# Mutating a minibinder against alkyl hydroperoxide reductase C

The target is alkyl hydroperoxide reductase C from Pseudomonadota.

Target sequence: MISIGNTIPDVTCEAYLPDGRIEPISLTHYRGRWLVLFFWPLDFTFVCPTEIRAYSDLSHDFDLSGAVLLGASVDSAHAHRAWVRHGLGAVKFPMLGDVSRSLAQGFGILADNGVAVRATFIVNPEGRVMSIAANDLNVGRSARETLRLLHALQSGELTACEWQPGQSFVAAA

Starting binder: SPGMKFVKEIKTPHAIFELFLKDGEYFLFLKDPAKYSDAVVDEAIQAVEELEKKMPNEKYIIQL

Structure prediction before any mutation:
Amino acid sequence: MISIGNTIPDVTCEAYLPDGRIEPISLTHYRGRWLVLFFWPLDFTFVCPTEIRAYSDLSHDFDLSGAVLLGASVDSAHAHRAWVRHGLGAVKFPMLGDVSRSLAQGFGILADNGVAVRATFIVNPEGRVMSIAANDLNVGRSARETLRLLHALQSGELTACEWQPGQSFVAAA
Amino acid sequence: SPGMKFVKEIKTPHAIFELFLKDGEYFLFLKDPAKYSDAVVDEAIQAVEELEKKMPNEKYIIQL
């Protein structure tokens, strides 16, 4: 797994875009902005749709926070488009097709069965990993918790774990 | 399941799909979920595209 403070890999994937186009996206294109990248194992499954819907519902909040939101799986961008058309519904962020597995491998989250681990990364404008969340416990990834973490990281303030009694930190949510 | 009407089986080189009709929507299921692969995903998409050519105003859901 990639470590906190490491620079993200320079990988380009075909992506299915919210406007319906399929275009190449390079991760280095987003230097200068915060990046939230989350992975799901496979398209066309019932477990992944709830997380994708939650992130899509918050896409405007991520944008207002100065962050780019991206999703990825090992399925092609064409499979992403078919899933959107045939069950998932419209998605408000680019869906990267990691067919080569280079993206999942570069983040160190490619499982032995050739699919991505359910993981979420927050990356700063310099391209360094600031937060990693991977759940082997349950399906309870929270897009709202990711947004809260993004705001905490952007503030530059000490978070709740170093929080002094009497200070408020309510910018998230 | 209740309310789902079996329509037909669709055989492809790597998979068998089952087509059901429920509440005016067609559902394409993978008969054996263990067969999931990139090839099977492509074959499911192609199967729905062929169905759309024959019945273009219907809604199709892919569940693998």

Every structure and binding effect described here is computed rather than measured.

## p.Ile16Val

Is p.Ile16Val predicted to be a better, worse or equivalent binder? Equivalent. Position 16, in the binder's second strand, makes no lasting contact with the target as either residue, so losing a methyl group probably matters little. The starting design remains the best design so far.

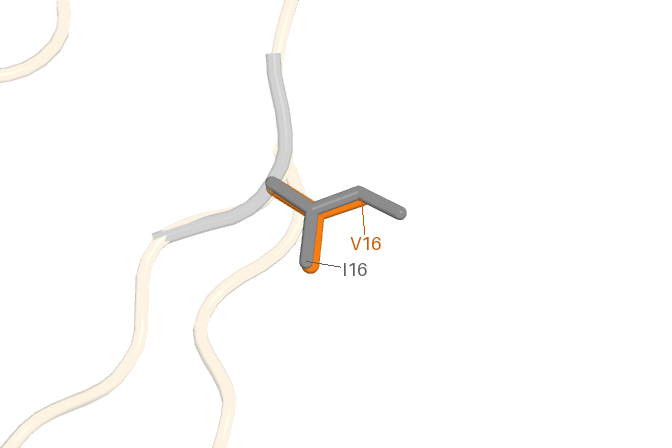
The site of p.Ile16Val, with no target residue near enough to draw; close-ups show old side chains in gray, new ones in orange and target residues in blue. In every panel, a dashed line is a polar contact in that particular model; the description keeps to bonds found in a majority of the models.

## p.Asp38Lys + p.Ile45Met + p.Glu52Lys

Are these mutations expected to increase affinity? No, a large decrease is expected, and the variant cannot be placed reliably on the target. All three lie in the binder's helix. Originally, Asp38 pairs with target Arg101 while lying near the like-charged Asp75, Ile45 rests against target Ala82, and Glu52 pairs with target Arg85. The charge reversals could disrupt these salt bridges, but no single mutation can be blamed.

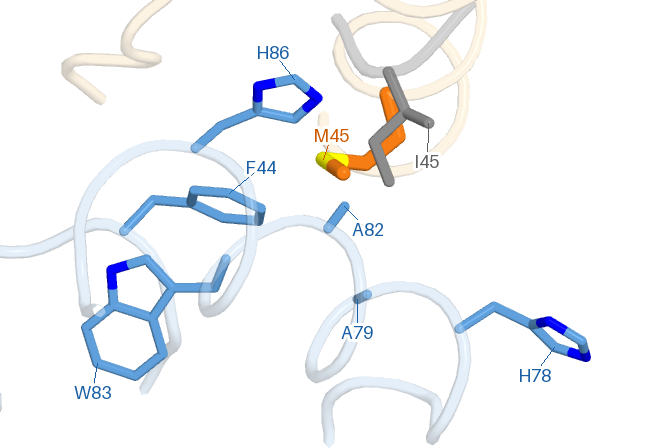
p.Ile45Met overlaid on the earlier pose, near target Phe44, Ala82 and His86.

## p.Glu52Lys

Is predicted binding preserved with p.Glu52Lys alone? No, it is greatly reduced, with no dependable pose. Lysine puts a positive charge where glutamate forms a salt bridge with target Arg85, plausibly turning attraction into repulsion in the original orientation.

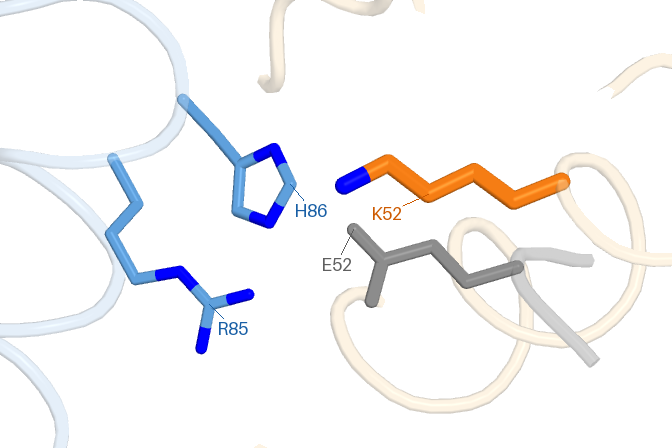
p.Glu52Lys with target Arg85 and His86.

## p.Glu52Lys + p.Ile62Leu + p.Gln63Met

Does this combination model as a better, worse or equivalent binder? About equivalent, and it is not kept. The binder sits differently, with Lys52 making no lasting target contact. In its fourth strand, Leu62 still meets target Phe44 but loses Ile62's packing and backbone hydrogen bond with target His86. Met63 lies against target Leu42, whereas Gln63 bonds to the Phe44 backbone. The Arg85 salt bridge thus appears dispensable in another pose.

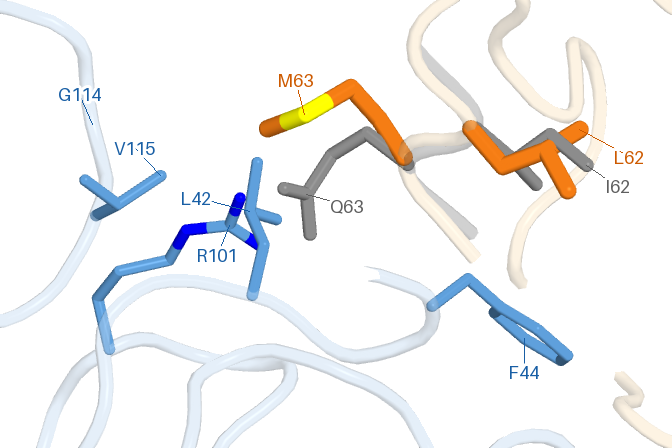
p.Ile62Leu + p.Gln63Met, with the old binder overlaid on the new pose, near target Leu42, Phe44 and Arg101.

## p.Ile62Phe

Is p.Ile62Phe expected to raise affinity? No, a steep drop is expected, and no convincing pose emerges. Ile62 fits against target Phe44 and His86 while pairing backbones with His86. A rigid aromatic ring may be too bulky here, where leucine is accommodated in the repositioned variant.

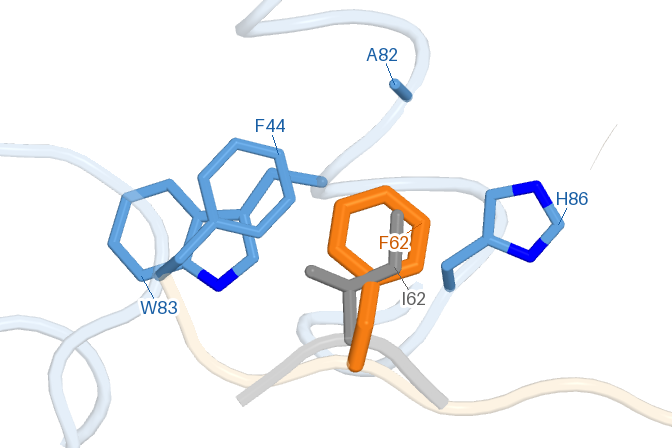
p.Ile62Phe overlaid on the earlier pose, among target Phe44, Ala82, Trp83 and His86.

## p.Tyr36His + p.Tyr60Ala + p.Leu64Tyr

Is modelled binding preserved in this variant? No, it falls sharply, leaving the pose uncertain. Tyr36, in a binder loop, touches target Leu42 and hydrogen-bonds to Asp75 and the Asp43 backbone. Tyr60 makes a backbone hydrogen bond with target His86, and the terminal Leu64 both lies against target Phe44 and pairs with its backbone. Histidine's shorter reach, alanine's small size or tyrosine's bulk could each contribute.

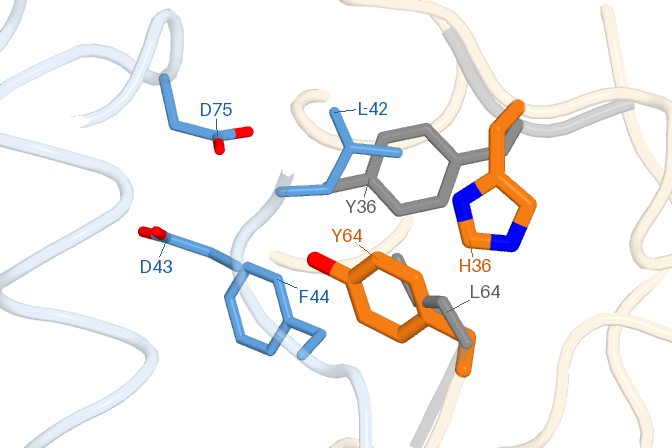
p.Tyr36His + p.Leu64Tyr overlaid on the earlier pose, near target Leu42, Asp43, Phe44 and Asp75.

## p.Ile61Asn + p.Ile62Thr + p.Leu64Met

Is this binder predicted to be better, worse or equivalent? Much worse, with no trustworthy placement. Ile61 covers target His86 and Gly87, while Ile62 and Leu64 lie against target Phe44. Polar asparagine and threonine may weaken this nonpolar packing, though their effects cannot be separated from the methionine's.

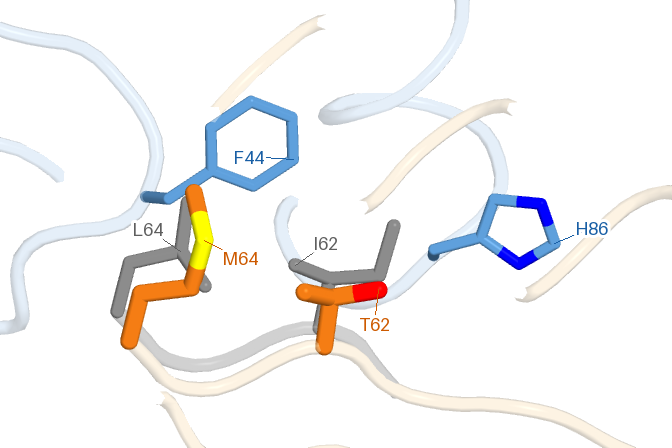
p.Ile62Thr + p.Leu64Met overlaid on the earlier pose, beside target Phe44 and His86.

## p.Tyr60Leu

Should p.Tyr60Leu be expected to increase affinity? No, a large decrease is expected, and the pose becomes unreliable. Tyr60's hydrogen bond with target His86 involves the backbone, so the contacts do not readily explain this. The ring may help hold the binder's fourth strand in place.

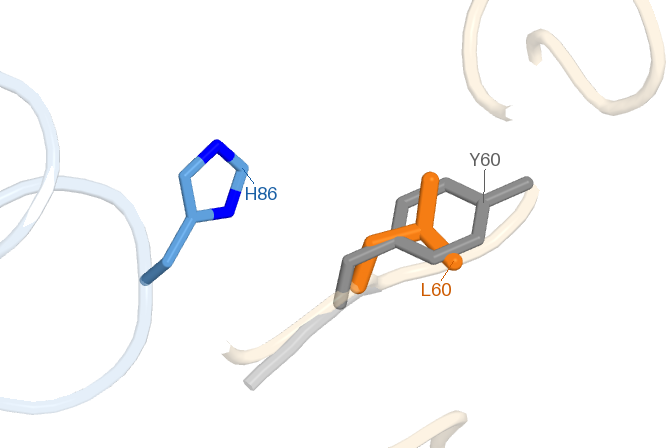
p.Tyr60Leu overlaid on the earlier pose, beside target His86.

## p.Ile61Lys

Does p.Ile61Lys preserve predicted binding? No, it is reduced. Lysine still touches target His86 and Gly87, so the loss is not one of contact partners. A flexible, charged chain may suit this spot less well than branched, strand-favoring isoleucine.

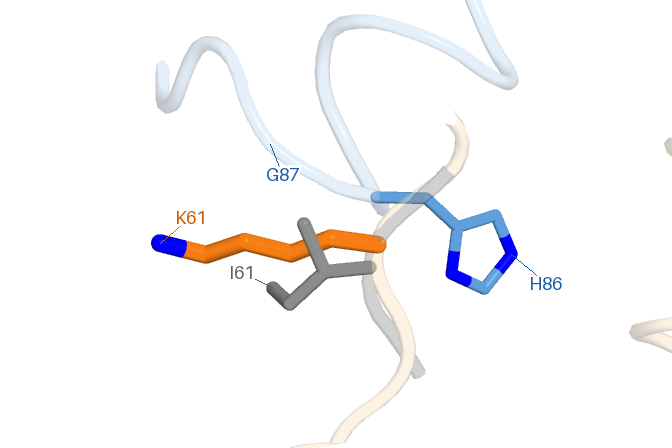
p.Ile61Lys with target His86 and Gly87.

## p.Glu52Asp

Does p.Glu52Asp compute as better, worse or equivalent? Far worse, without a credible pose. Aspartate keeps the charge but is one methylene shorter, so it may fail to reach target Arg85 from the original orientation. It is also less favorable in helices. The starting design is still the best design so far.

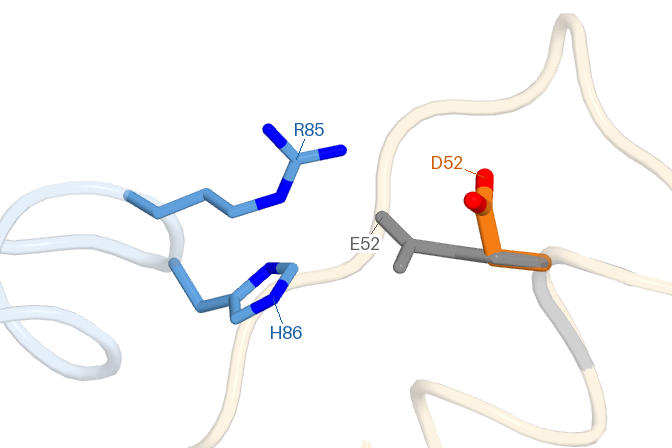
p.Glu52Asp overlaid on the earlier pose, near target Arg85 and His86.

## p.Lys54Glu

Is p.Lys54Glu expected to increase affinity? Yes, an increase is expected, and this becomes the best design so far. Neither residue at this helix position makes lasting contact with the target, so contacts do not explain the gain. Altered overall charge or helix stability might. Glu54 is carried forward.

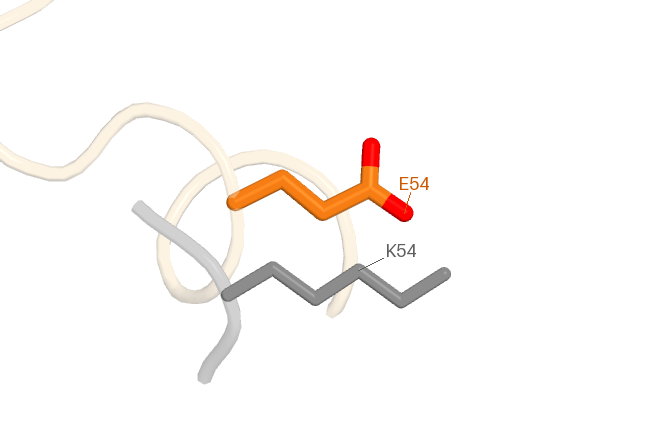
The site of p.Lys54Glu, with no target residue near enough to draw.

## p.Phe29Tyr + p.Ile45Leu + p.Ile61Met

Is predicted binding preserved with these mutations? No, it is far weaker than for the Glu54 design, and the placement is doubtful. Phe29, in the binder's third strand, only grazes target Phe46. Ile45 meets target Ala82, and Ile61 meets target His86 and Gly87. The substitutions are chemically mild, which suggests that shape matters, without showing where.

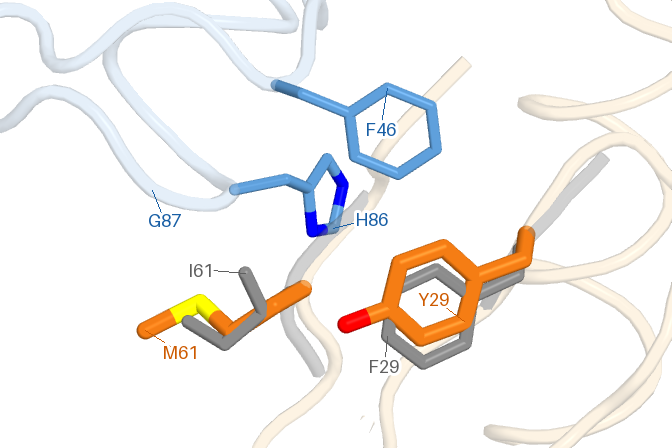
p.Ile61Met + p.Phe29Tyr with target Phe46, His86 and Gly87.

## p.Ile61Arg + p.Ile62Ser + p.Gln63Thr

Is this variant modelled as better, worse or equivalent? Much worse, with no reliable pose, and it is dropped. Both isoleucines give way to polar residues where they meet target His86. In the best design so far, Gln63 hydrogen-bonds to the backbone of target Phe44 and Thr45 and leans on Phe46, which the shorter threonine may be unable to do. Any of these changes could loosen the strand's hold.

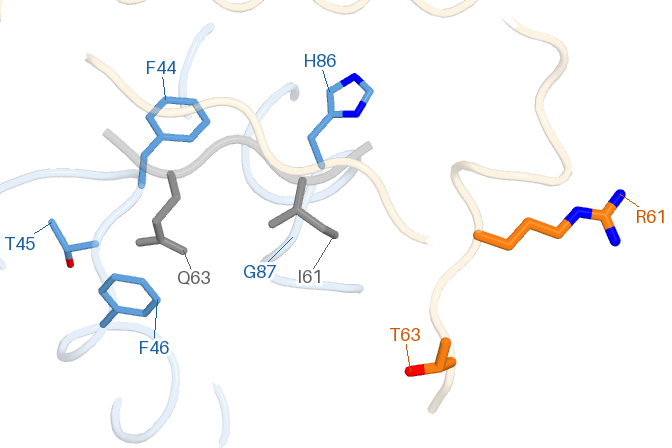
p.Gln63Thr + p.Ile61Arg overlaid on the earlier pose, near target Phe44, Thr45, Phe46, His86 and Gly87.

## p.Lys8Glu + p.Tyr36Arg + p.Asp38Gln

Is an increase in affinity expected from this combination? Yes, a large one. Arg36 retains tyrosine's contact with target Leu42 and its hydrogen bond to the Asp43 backbone, and replaces the hydrogen bond to Asp75 with a salt bridge. Neutral Gln38 brushes target Ser76 and removes a negative charge near Asp75. Position 8, in the first strand, makes no lasting target contact either way.

Better charge matching around target Asp75 is a likely explanation, though this variant cannot apportion credit. All three mutations join Glu54 in the best design so far.

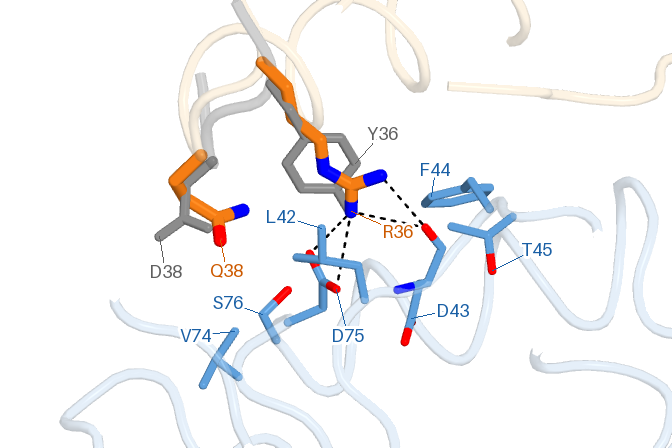
p.Tyr36Arg + p.Asp38Gln with target Leu42, Asp43, Asp75 and Ser76.

## p.Phe29Met

Is computed binding preserved with p.Phe29Met? Yes, essentially. Methionine loses the faint contact with target Phe46, which apparently contributes little. With no gain, Phe29 stays.

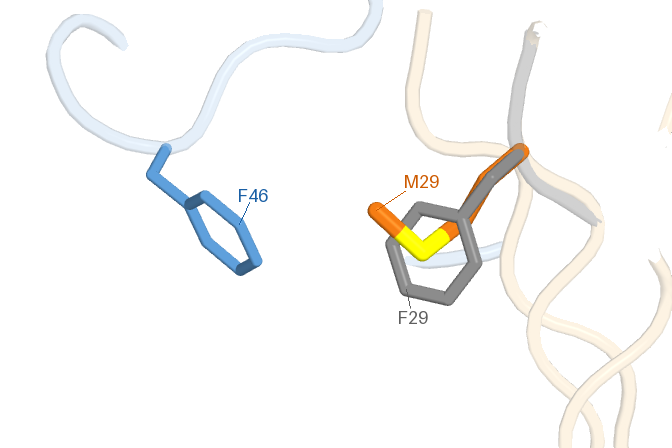
p.Phe29Met beside target Phe46.

## p.Phe29Leu + p.Ile62Val + p.Leu64Arg

Is this predicted to be a better, worse or equivalent binder? Far worse, and its pose is unresolved. Besides removing the ring that grazes target Phe46, it alters two residues lying against target Phe44. Valine offers less packing surface than Ile62, and arginine brings a charge to Leu64's nonpolar contact. Either could be costly.

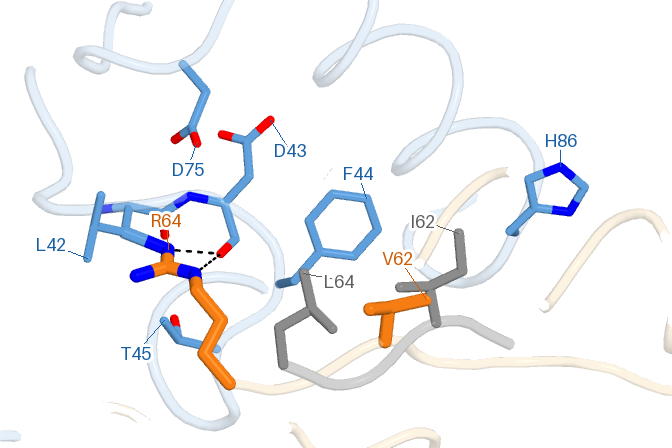
p.Leu64Arg + p.Ile62Val near target Phe44, Asp75 and His86.

## p.Arg36Tyr

Is p.Arg36Tyr expected to increase affinity? No, a large decrease is expected, with no dependable pose, so Arg36 stays. The reversion removes the charge that pairs with target Asp75, supporting a major role for arginine in this design. Tyrosine does support a pose in the starting design, so its effect seems to depend on the other mutations, perhaps the nearby Gln38.

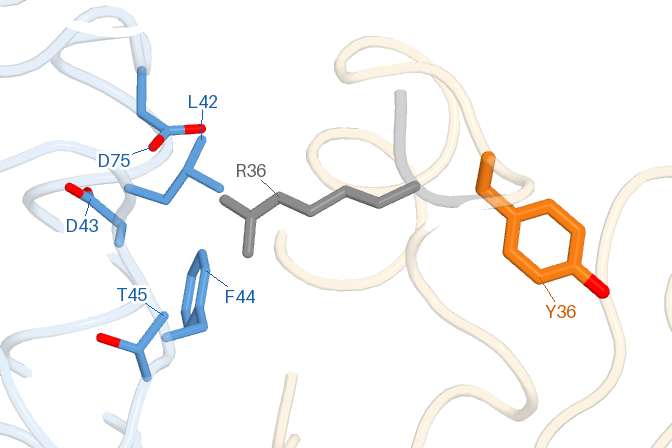
p.Arg36Tyr overlaid on the earlier pose, near target Leu42, Asp43 and Asp75.

## p.Phe29Leu

Is predicted binding preserved with p.Phe29Leu alone? Yes, it is about the same, and the mutation is not adopted. Like methionine, leucine gives up the light touch on target Phe46 at little apparent cost. This points to p.Ile62Val, p.Leu64Arg or their combination as the likely source of the earlier triple variant's loss.

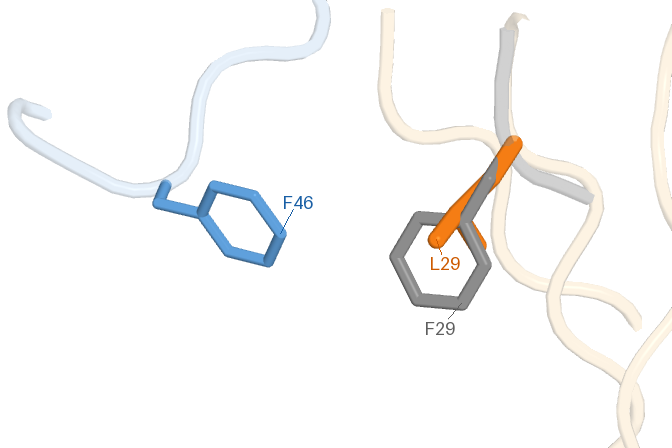
p.Phe29Leu beside target Phe46.

## What the predictions favor

The best design overall is p.Lys8Glu + p.Tyr36Arg + p.Asp38Gln + p.Lys54Glu. It is predicted to bind far better than the starting design, with a confidently modelled interface.

Final binder: SPGMKFVEEIKTPHAIFELFLKDGEYFLFLKDPAKRSQAVVDEAIQAVEELEKEMPNEKYIIQL

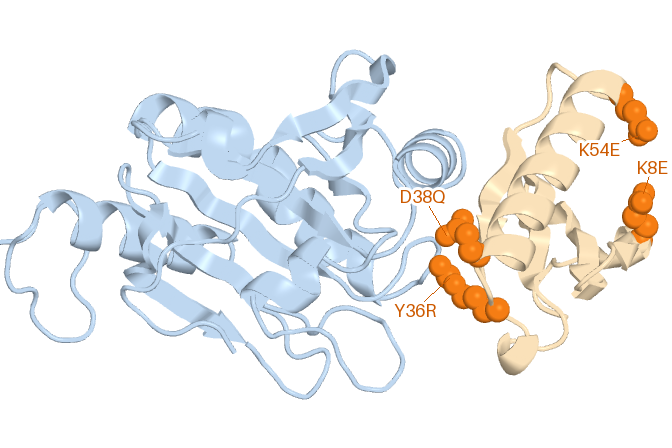
The final complex, with the target in pale blue, the binder in pale orange and side chains that differ from the start as orange spheres.

The predictions favor a binder whose last strand and terminus pair with the backbone at target His86 and Phe44. Tyr60 supports this stretch, Ile61, Ile62 and Leu64 supply aliphatic packing, and Gln63 hydrogen-bonds to the target backbone. From the binder's helix, Val41, Ile45 and Val48 add nonpolar contacts across target Phe44, Ala82 and His86, although none is tested alone.

Long, complementary charged side chains complete the interface: binder Arg36 for target Asp75, with neutral Gln38 nearby, and binder Glu52 for target Arg85. Glu54 is favored without a direct contact, while positions 16 and 29 tolerate the nonpolar substitutions tried singly.

For this pose, the predictions argue against shortening or reversing the charge of Glu52, restoring Tyr36 in the final design, or introducing leucine at 60, lysine at 61 or an aromatic ring at 62. Polar or charged replacements at 62 and 64 also look unfavorable, though that evidence comes only from combined mutations.